Substitutions in a nanobody against an XRE family transcriptional regulator

The target is an XRE family transcriptional regulator from the Terrabacteria group.

Target sequence: MVGDVEVDGERLRRLRRERALSQQGLKRIAGVAQSTISELESGKRSAKLRTVRILAEALGVEPKELMKQTRARSSQASRRGTAAEG

Starting nanobody, numbered sequentially rather than by an antibody scheme: QVQLQESGGGLVQPGGSLRLSCAASGRTSGIVLLSWFRQAPGKEREFVAVANWNSGRTFYADSVQGRFTVSRDDAKNTVYLQMNSLKPEDTAVYYCAILQRGESGEYKMYWGQGTQVTVSA

Predicted structure:
């Protein structure tokens, strides 16, 4: 299972700051290492889906709000899929 | 749109206890976090404690860990801050704050009026 998710680091930082939380504060609420939070905010790494869910719960948002948007960018794999009749 | 009313502040001796209350009224849907902050004279406001509304998880600043406890009464939309083993350094105006998701999806932080806590011999 690939599991890794690209995080919108600028949105993560904004949501954290809107809640008057330092990175240390978010670490304590979410149980996620402060270095991980720093790296996610600066765009230096991806995160496991579980980590995204934990952060989203701590911030009171849906997990998709922490993910990078790929709205206009169609996946080339979905172009091949005939089962995506949705 | 949400309104906050704090109570329970006062004067207490070192080592004493106080319990602050923060009652939310008005529109109380969409509450995400309930927090306590404090501000001493001439200092910047600092984080004290937070409770996540949905999960019930709580978190405290290092300076109050083990002495302060947040609890809540979901039926009354009220958050409490139990402050034990108070020190002169805890003297400040204490503010409750609620993070609420608005109808348009934007988050706003609403603040109470503040309640004075004074710890002195």
């Amino acid at each position: 299972m690939v599991g890794d998710v690209e995080v919108d680091g600028e949105r993560l930082r904004r949501l954290r700051r809107e809640r008057a939380l330092s990175q240390q504060g978010l670490k304590r609420i979410a149980g996620v290492a402060q270095s991980t939070i720093s790296e996610l905010e600066s765009g230096k790494r991806s995160a496991k889906l579980r980590t995204v869910r934990i952060l989203a719960e701590a911030l009171g948002v849906e997990p998709k709000e922490l993910m990078k948007q790929t709205r206009a960018r169609s996946s080339q794999a979905s172009r091949r899929g005939t089962a995506a009749e949705g | 749109q949400v309104q906050l009313q704090e109570s329970g502040g006062g004067l207490v001796q070192p080592g004493g206890s106080l319990r602050l209350s923060c009652a939310a009224s008005g529109r109380t849907s969409g509450i995400v976090l309930l927090s306590w902050f404090r501000q001493a004279p001439g200092k910047e406001r600092e984080f004290v404690a937070v409770a996540n509304w949905n999960s019930g998880r709580t978190f405290y600043a290092d300076s109050v860990q083990g002495r302060f406890t947040v609890s809540r009464d979901d039926a009354k939309n009220t958050v409490y801050l139990q402050m034990n083993s108070l020190k002169p350094e805890d003297t400040a105006v204490y503010y409750c704050a609620i993070l609420q998701r608005g109808e348009s999806g934007e988050y706003k932080m609403y603040w109470g009026q503040g309640t004075q806590v004074t710890v002195s011999a």

All structures and binding effects described here are inferred by computation, not measured.

The first trial makes three binder substitutions: Val32 to Met in CDR1, Phe59 to Tyr in CDR2 and Met109 to Val in CDR3. Predicted affinity decreases relative to the parent, meaning the best design so far, here the starting nanobody. In the parent, Val32 rests on target Gly60, Phe59 lies against target Gly25, Arg28 and Ile29, and Met109 meets target Arg19. The variant cannot be placed reliably on the target, so its contacts are unknown, and no single substitution can be blamed. All three are dropped.

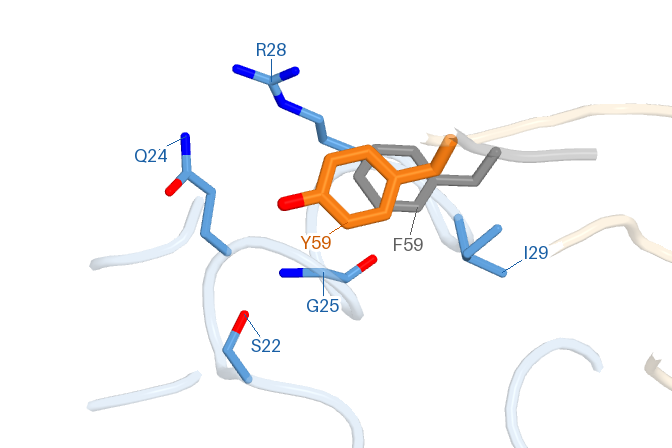
Binder Phe59 to Tyr near target Gly25, Arg28 and Ile29, with the old side chain in gray, the new one in orange and target residues in blue. Each close-up shows one of several predicted models, with close polar atoms joined by dashes; the description keeps to bonds found in a majority of the models.

The second trial changes binder Phe59 to Leu alone, and predicted affinity decreases. Leucine is still hydrophobic, but the model finds no dependable binding position with it. Target Gly25 has no side chain, so a broad ring can plausibly lie close to the helix there while reaching Arg28 and Ile29, a surface leucine would cover less well. Phe59 stays.

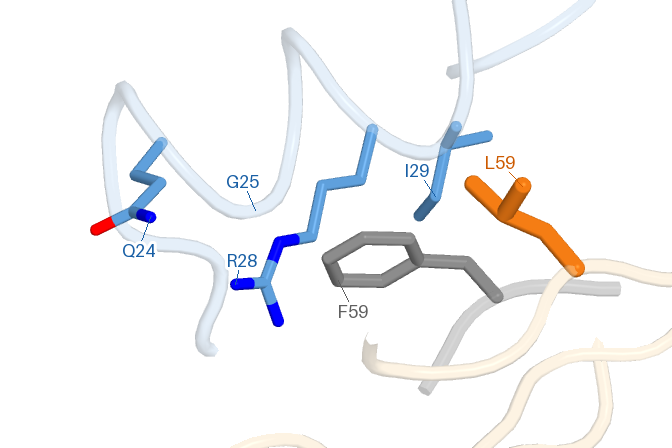
Binder Phe59 to Leu beside target Gln24, Gly25, Arg28 and Ile29.

With binder Met109 to Asn, predicted affinity decreases. The parent's methionine lies against target Arg19, whereas the variant's placement is uncertain. Arginine has a hydrocarbon stem beneath its charged tip, and a long, flexible, nonpolar side chain probably follows that stem better than a short amide does. The valine of the first trial is also shorter, though its own effect is unknown. The parent is unchanged.

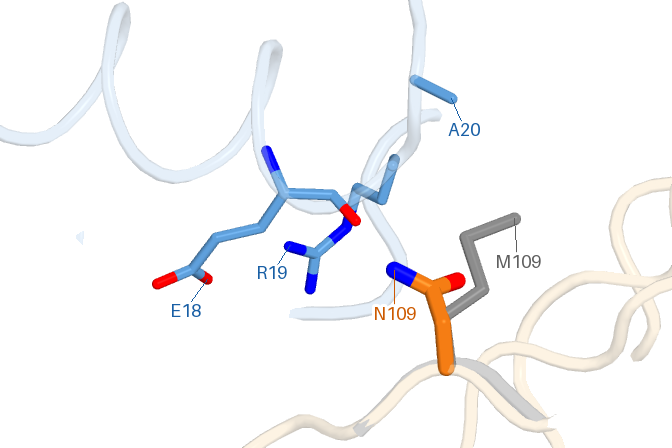
Binder Met109 to Asn, overlaid on the parent's pose near target Glu18, Arg19 and Ala20.

The fourth trial combines binder Asn54 to Arg in CDR2 with Gly102 to Ser and Glu103 to Ser in CDR3. Predicted affinity increases. None of these positions touches the target consistently before or after, but binder Ser55 gains a hydrogen bond to target Glu57. Adding an arginine and removing a glutamate may suit a site that carries acidic residues, or the loops may settle differently. The contributions cannot be separated, and all three substitutions pass into the new parent.

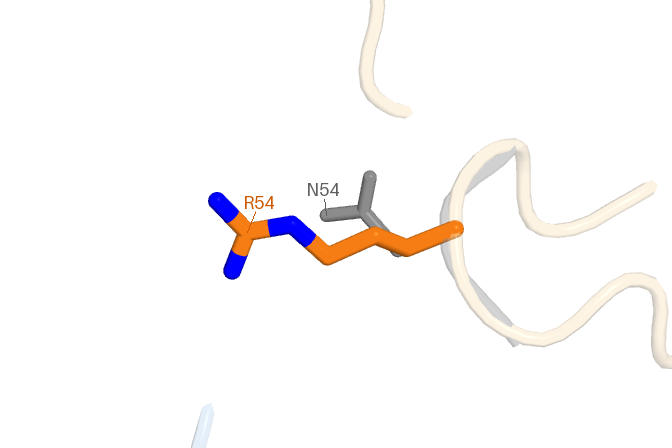
Binder Asn54 to Arg, with the earlier binder overlaid on the new pose and no target residue near enough to draw.

Next come binder Ser55 to Tyr in CDR2, and Leu99 to Ala and Tyr107 to Leu in CDR3. Predicted affinity decreases sharply. In the parent, Ser55 hydrogen bonds to target Glu57, Leu99 leans on target Arg19, and Tyr107 touches target Leu15 and Arg19 while hydrogen bonding to Glu65. The variant has no trustworthy bound arrangement. Disturbing polar and nonpolar contacts on two loops at once could explain the size of the loss, and the set is discarded.

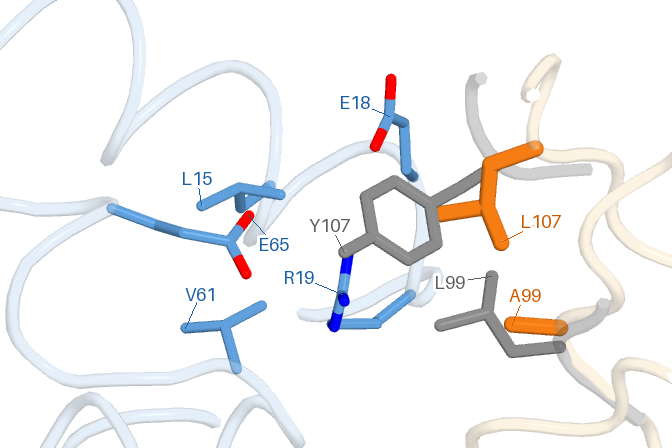
Binder Tyr107 to Leu and Leu99 to Ala, overlaid on the parent's pose near target Leu15, Arg19, Val61 and Glu65.

The sixth trial takes binder Tyr107 to Leu by itself, and predicted affinity decreases. Leucine has no hydroxyl to offer target Glu65, and it settles on target Gly60 instead of Leu15 and Arg19. The nanobody also shifts, so that its Phe47 leaves target Leu21 and its Ser55 loses the bond to target Glu57. The tyrosine thus appears to help set the orientation of the whole binder, and it is retained. The loss is smaller than in the fifth trial, suggesting that at least one of the other substitutions there also does harm.

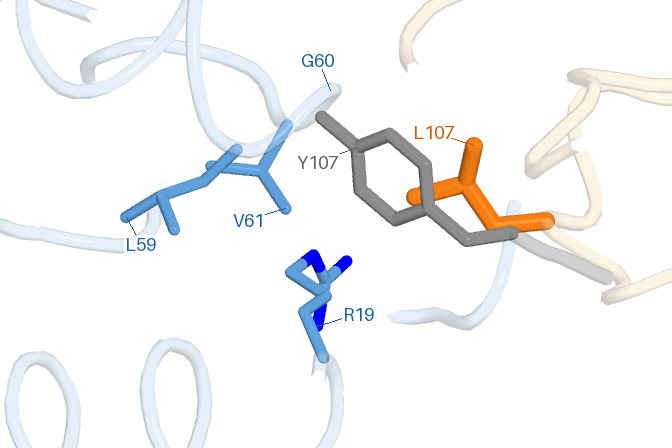
Binder Tyr107 to Leu near target Arg19, Leu59, Gly60 and Val61, with the earlier binder overlaid on the new pose.

Changing binder Trp53 to Arg in CDR2 increases predicted affinity. Neither side chain makes a lasting contact with the target, so the contacts do not explain the gain. One possibility is that a positive charge is more welcome than a bulky aromatic group on a loop that faces target Glu57. Arg53 joins the parent.

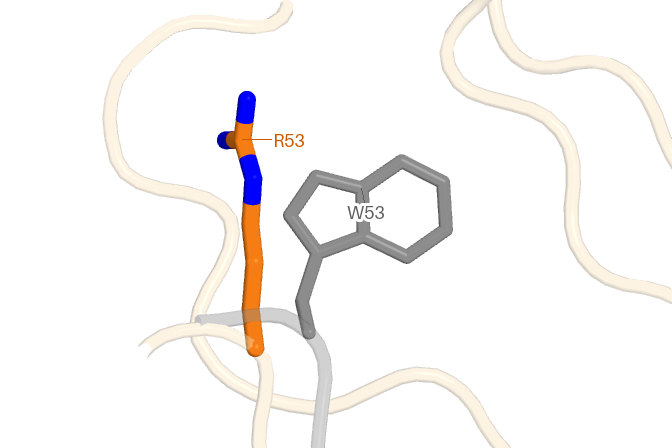
Binder Trp53 to Arg, with no target residue close enough to be shown.

The eighth trial changes binder Val50 to Trp in CDR2, and predicted affinity decreases greatly. Valine only grazes target Ala58. Tryptophan reaches target Ile29, but elsewhere binder Tyr107 loses its contact with target Leu15. The large ring probably acts as a wedge that spoils the fit of other residues, which shows why a new contact has to be judged along with the rest of the interface. Val50 is kept.

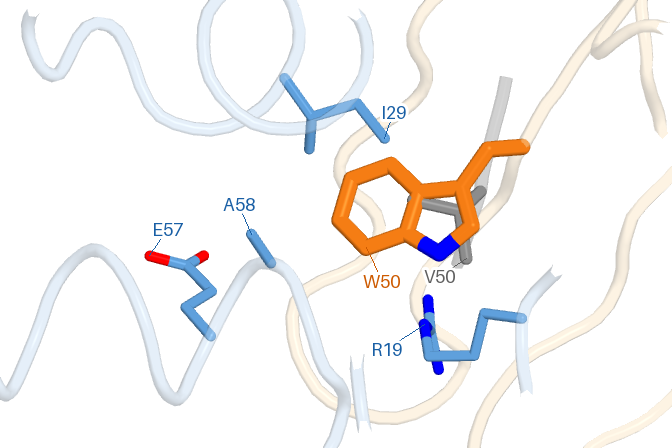
Binder Val50 to Trp among target Arg19, Ile29, Glu57 and Ala58.

Binder Leu99 to Tyr brings a large decrease in predicted affinity. Leucine sits against target Arg19, and with tyrosine the model no longer settles on a convincing complex. The space beside that arginine may accept a medium aliphatic side chain but not a longer, rigid ring with a polar tip. The parent keeps Leu99.

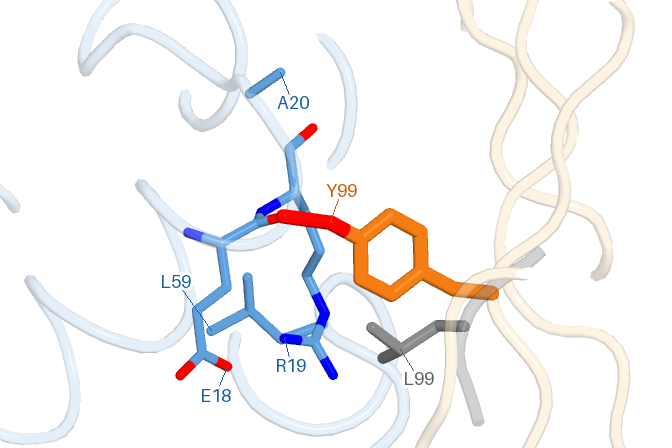
Binder Leu99 to Tyr near target Glu18, Arg19, Ala20 and Leu59.

In the tenth trial, binder Leu33 to Asp in CDR1, predicted affinity decreases steeply. Leucine nestles against target Ala58, Leu59 and Gly60, where a helix gives way to a loop, while the aspartate variant cannot be positioned with confidence. Burying a carboxylate is costly, and the backbone carbonyls at the end of a helix make poor partners for it. Lost nonpolar fit and an unsuitable charge may both contribute, and the substitution is dropped.

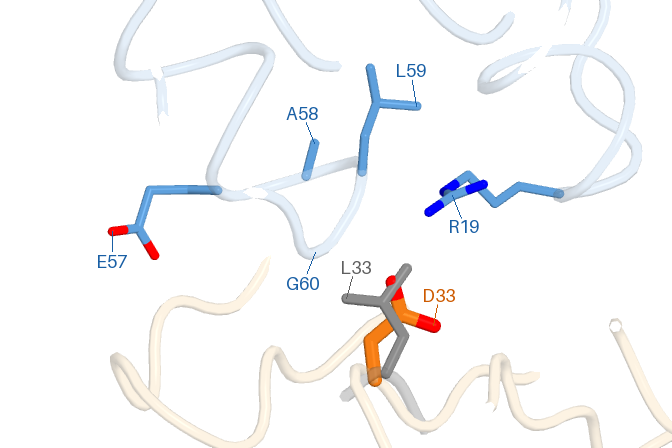
Binder Leu33 to Asp, overlaid on the parent's pose near target Arg19, Ala58, Leu59 and Gly60.

The next substitution is binder Arg57 to Gly in CDR2. Predicted affinity decreases by a wide margin. The arginine lies along target Glu57, placing a positive side chain beside a negative one, and no reliable complex emerges without it. Glycine removes that side chain and makes the backbone more flexible, either of which could unsettle CDR2. Arg57 remains.

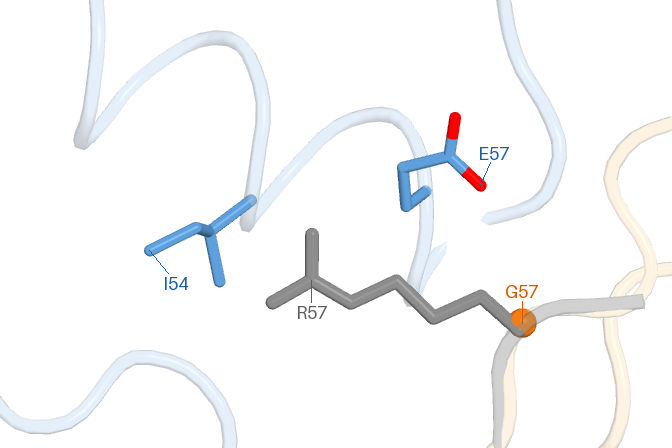
Binder Arg57 to Gly, overlaid on the parent's pose beside target Ile54 and Glu57.

With binder Ser55 to Thr, predicted affinity is essentially unchanged. Serine hydrogen bonds to target Glu57, whereas threonine, with its extra methyl group, rests against the same residue. The two interactions seem to be of similar worth. With nothing gained, the parent keeps serine.

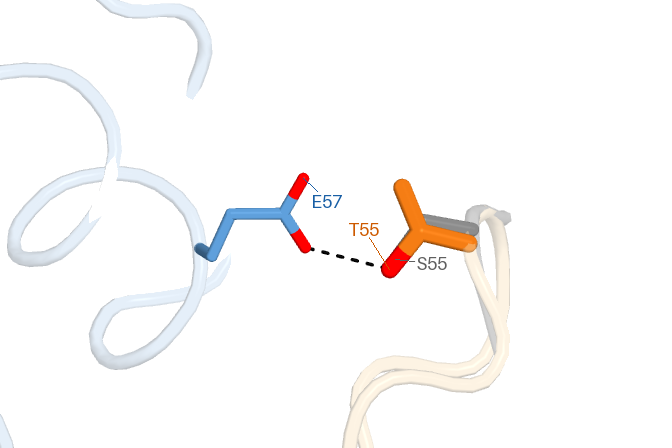
Binder Ser55 to Thr next to target Glu57.

The thirteenth trial changes binder Leu33 to Ile, and predicted affinity decreases sharply. The leucine's fit against target Ala58, Leu59 and Gly60 gives way to an uncertain placement. Isoleucine has the same size and similar hydrophobicity, but it branches one carbon closer to the backbone. Together with the aspartate result, this suggests that the position depends on leucine's shape as well as its nonpolar character. Leu33 stays.

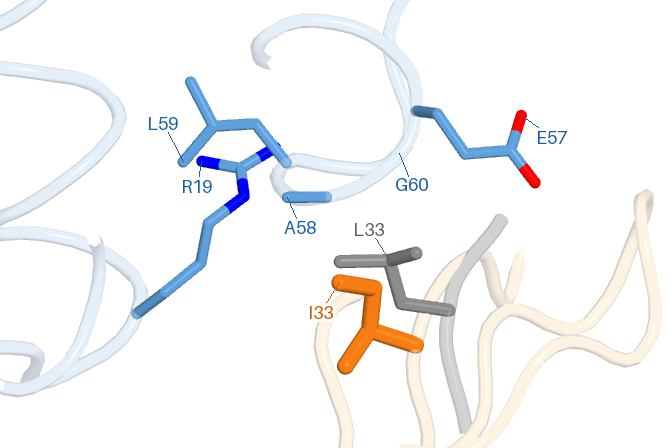
Binder Leu33 to Ile near target Arg19, Ala58, Leu59 and Gly60.

Binder Ser102 to Asp in CDR3 leaves predicted affinity about the same. Neither residue engages the target steadily, which is consistent with a tolerant position. An added negative charge costs little here, so the earlier gains probably do not reflect a simple preference for a more positive binder. Ser102 is retained.

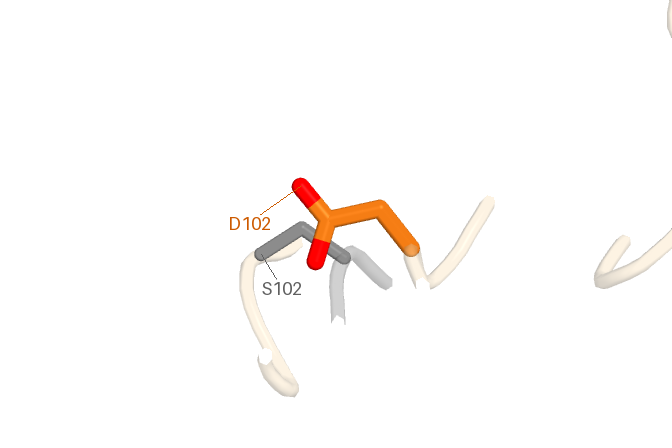
Binder Ser102 to Asp, with no target residue within drawing range.

The fifteenth trial combines binder Leu33 to Ile, Asn52 to Tyr and Phe59 to Leu. There is a large decrease in predicted affinity. In the parent, Leu33 covers target Ala58 through Gly60, Asn52 in CDR2 hydrogen bonds to the backbone of target Glu57, and Phe59 now lies on target Ile29, Glu57 and Ala58. The variant yields no dependable structure of the complex. The substitutions at binder positions 33 and 59 are each unfavorable alone, so the result says little about tyrosine at 52. None is carried forward.

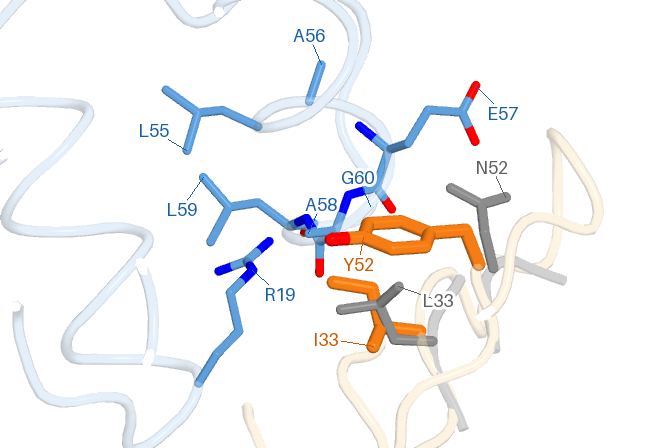
Binder Asn52 to Tyr and Leu33 to Ile, overlaid on the parent's pose near target Arg19 and Leu55 through Gly60.

When the substitution is binder Thr58 to Ile in CDR2, predicted affinity increases. Neither residue holds a contact with the target, but Phe47 in the binder framework gains one with target Gly25. Isoleucine keeps threonine's branching near the backbone while giving up its hydroxyl. Since it lies between binder Arg57 and Phe59, it may act indirectly by adjusting how this face of the nanobody meets the target. Ile58 enters the parent.

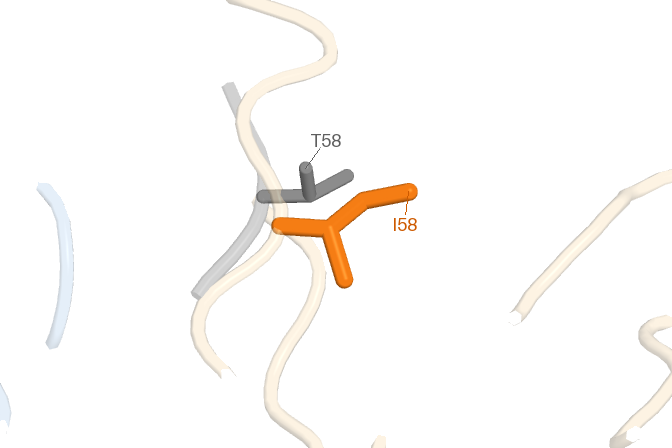
Binder Thr58 to Ile, with no target residue near enough to appear.

The seventeenth trial changes binder Leu33 to Gly, and predicted affinity decreases greatly. In this parent the leucine touches target Arg19 as well as Ala58, Leu59 and Gly60, and without it the binder has no well-defined position. Glycine presumably leaves a gap where those residues meet. Like aspartate and isoleucine, it cannot reproduce leucine's shape, and the parent stands.

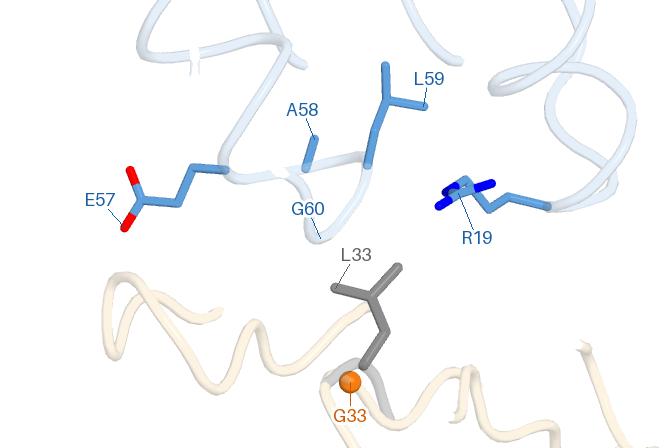
Binder Leu33 to Gly, overlaid on the parent's pose near target Arg19, Ala58, Leu59 and Gly60.

The best design overall comes from the sixteenth trial and carries Trp53 to Arg, Asn54 to Arg, Thr58 to Ile, Gly102 to Ser and Glu103 to Ser. Its predicted affinity is far higher than that of the starting nanobody, and its interface is modelled with confidence.

Final sequence: QVQLQESGGGLVQPGGSLRLSCAASGRTSGIVLLSWFRQAPGKEREFVAVANRRSGRIFYADSVQGRFTVSRDDAKNTVYLQMNSLKPEDTAVYYCAILQRSSSGEYKMYWGQGTQVTVSA

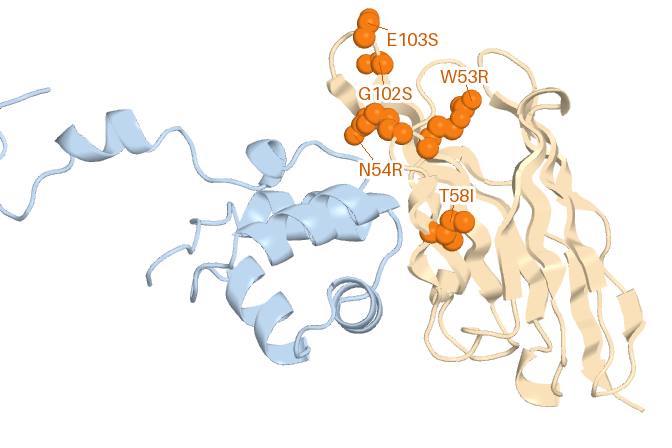
The whole final complex, with the target in pale blue, the binder in pale orange and the side chains that differ from the start as orange spheres.

Against this target, the predictions favor a closely fitted nonpolar center. Binder position 33 calls for leucine against target Arg19 and Ala58 through Gly60, with Leu99 and Met109 also lying against that arginine. Binder Phe59 supplies an aromatic ring for target Ile29, Ile54, Glu57 and Ala58, while Tyr107 offers a ring for target Leu15 and Val61 and a hydrogen bond to Glu65. Framework residues Phe37, Phe47 and Trp111 cover the area around target Ala20 and Leu21, though no trial tests them.

Around that center, the predictions favor polar partners for the target's charges. Target Glu57 takes a salt bridge from binder Arg57, a backbone hydrogen bond from Asn52 and a hydrogen bond from Ser55, where threonine serves about as well. In the final model, binder Arg54 pairs with target Glu62 and binder Asp62 with target Arg28, although neither pairing is tested alone.

The predictions disfavor shrinking or reshaping the central side chains, putting a charge at binder position 33, removing the arginine at 57, or placing large rings at 50 and 99. They favor keeping those residues and varying nearby positions, especially in CDR2, since every predicted gain comes from changing residues that have no consistent target contact at the time.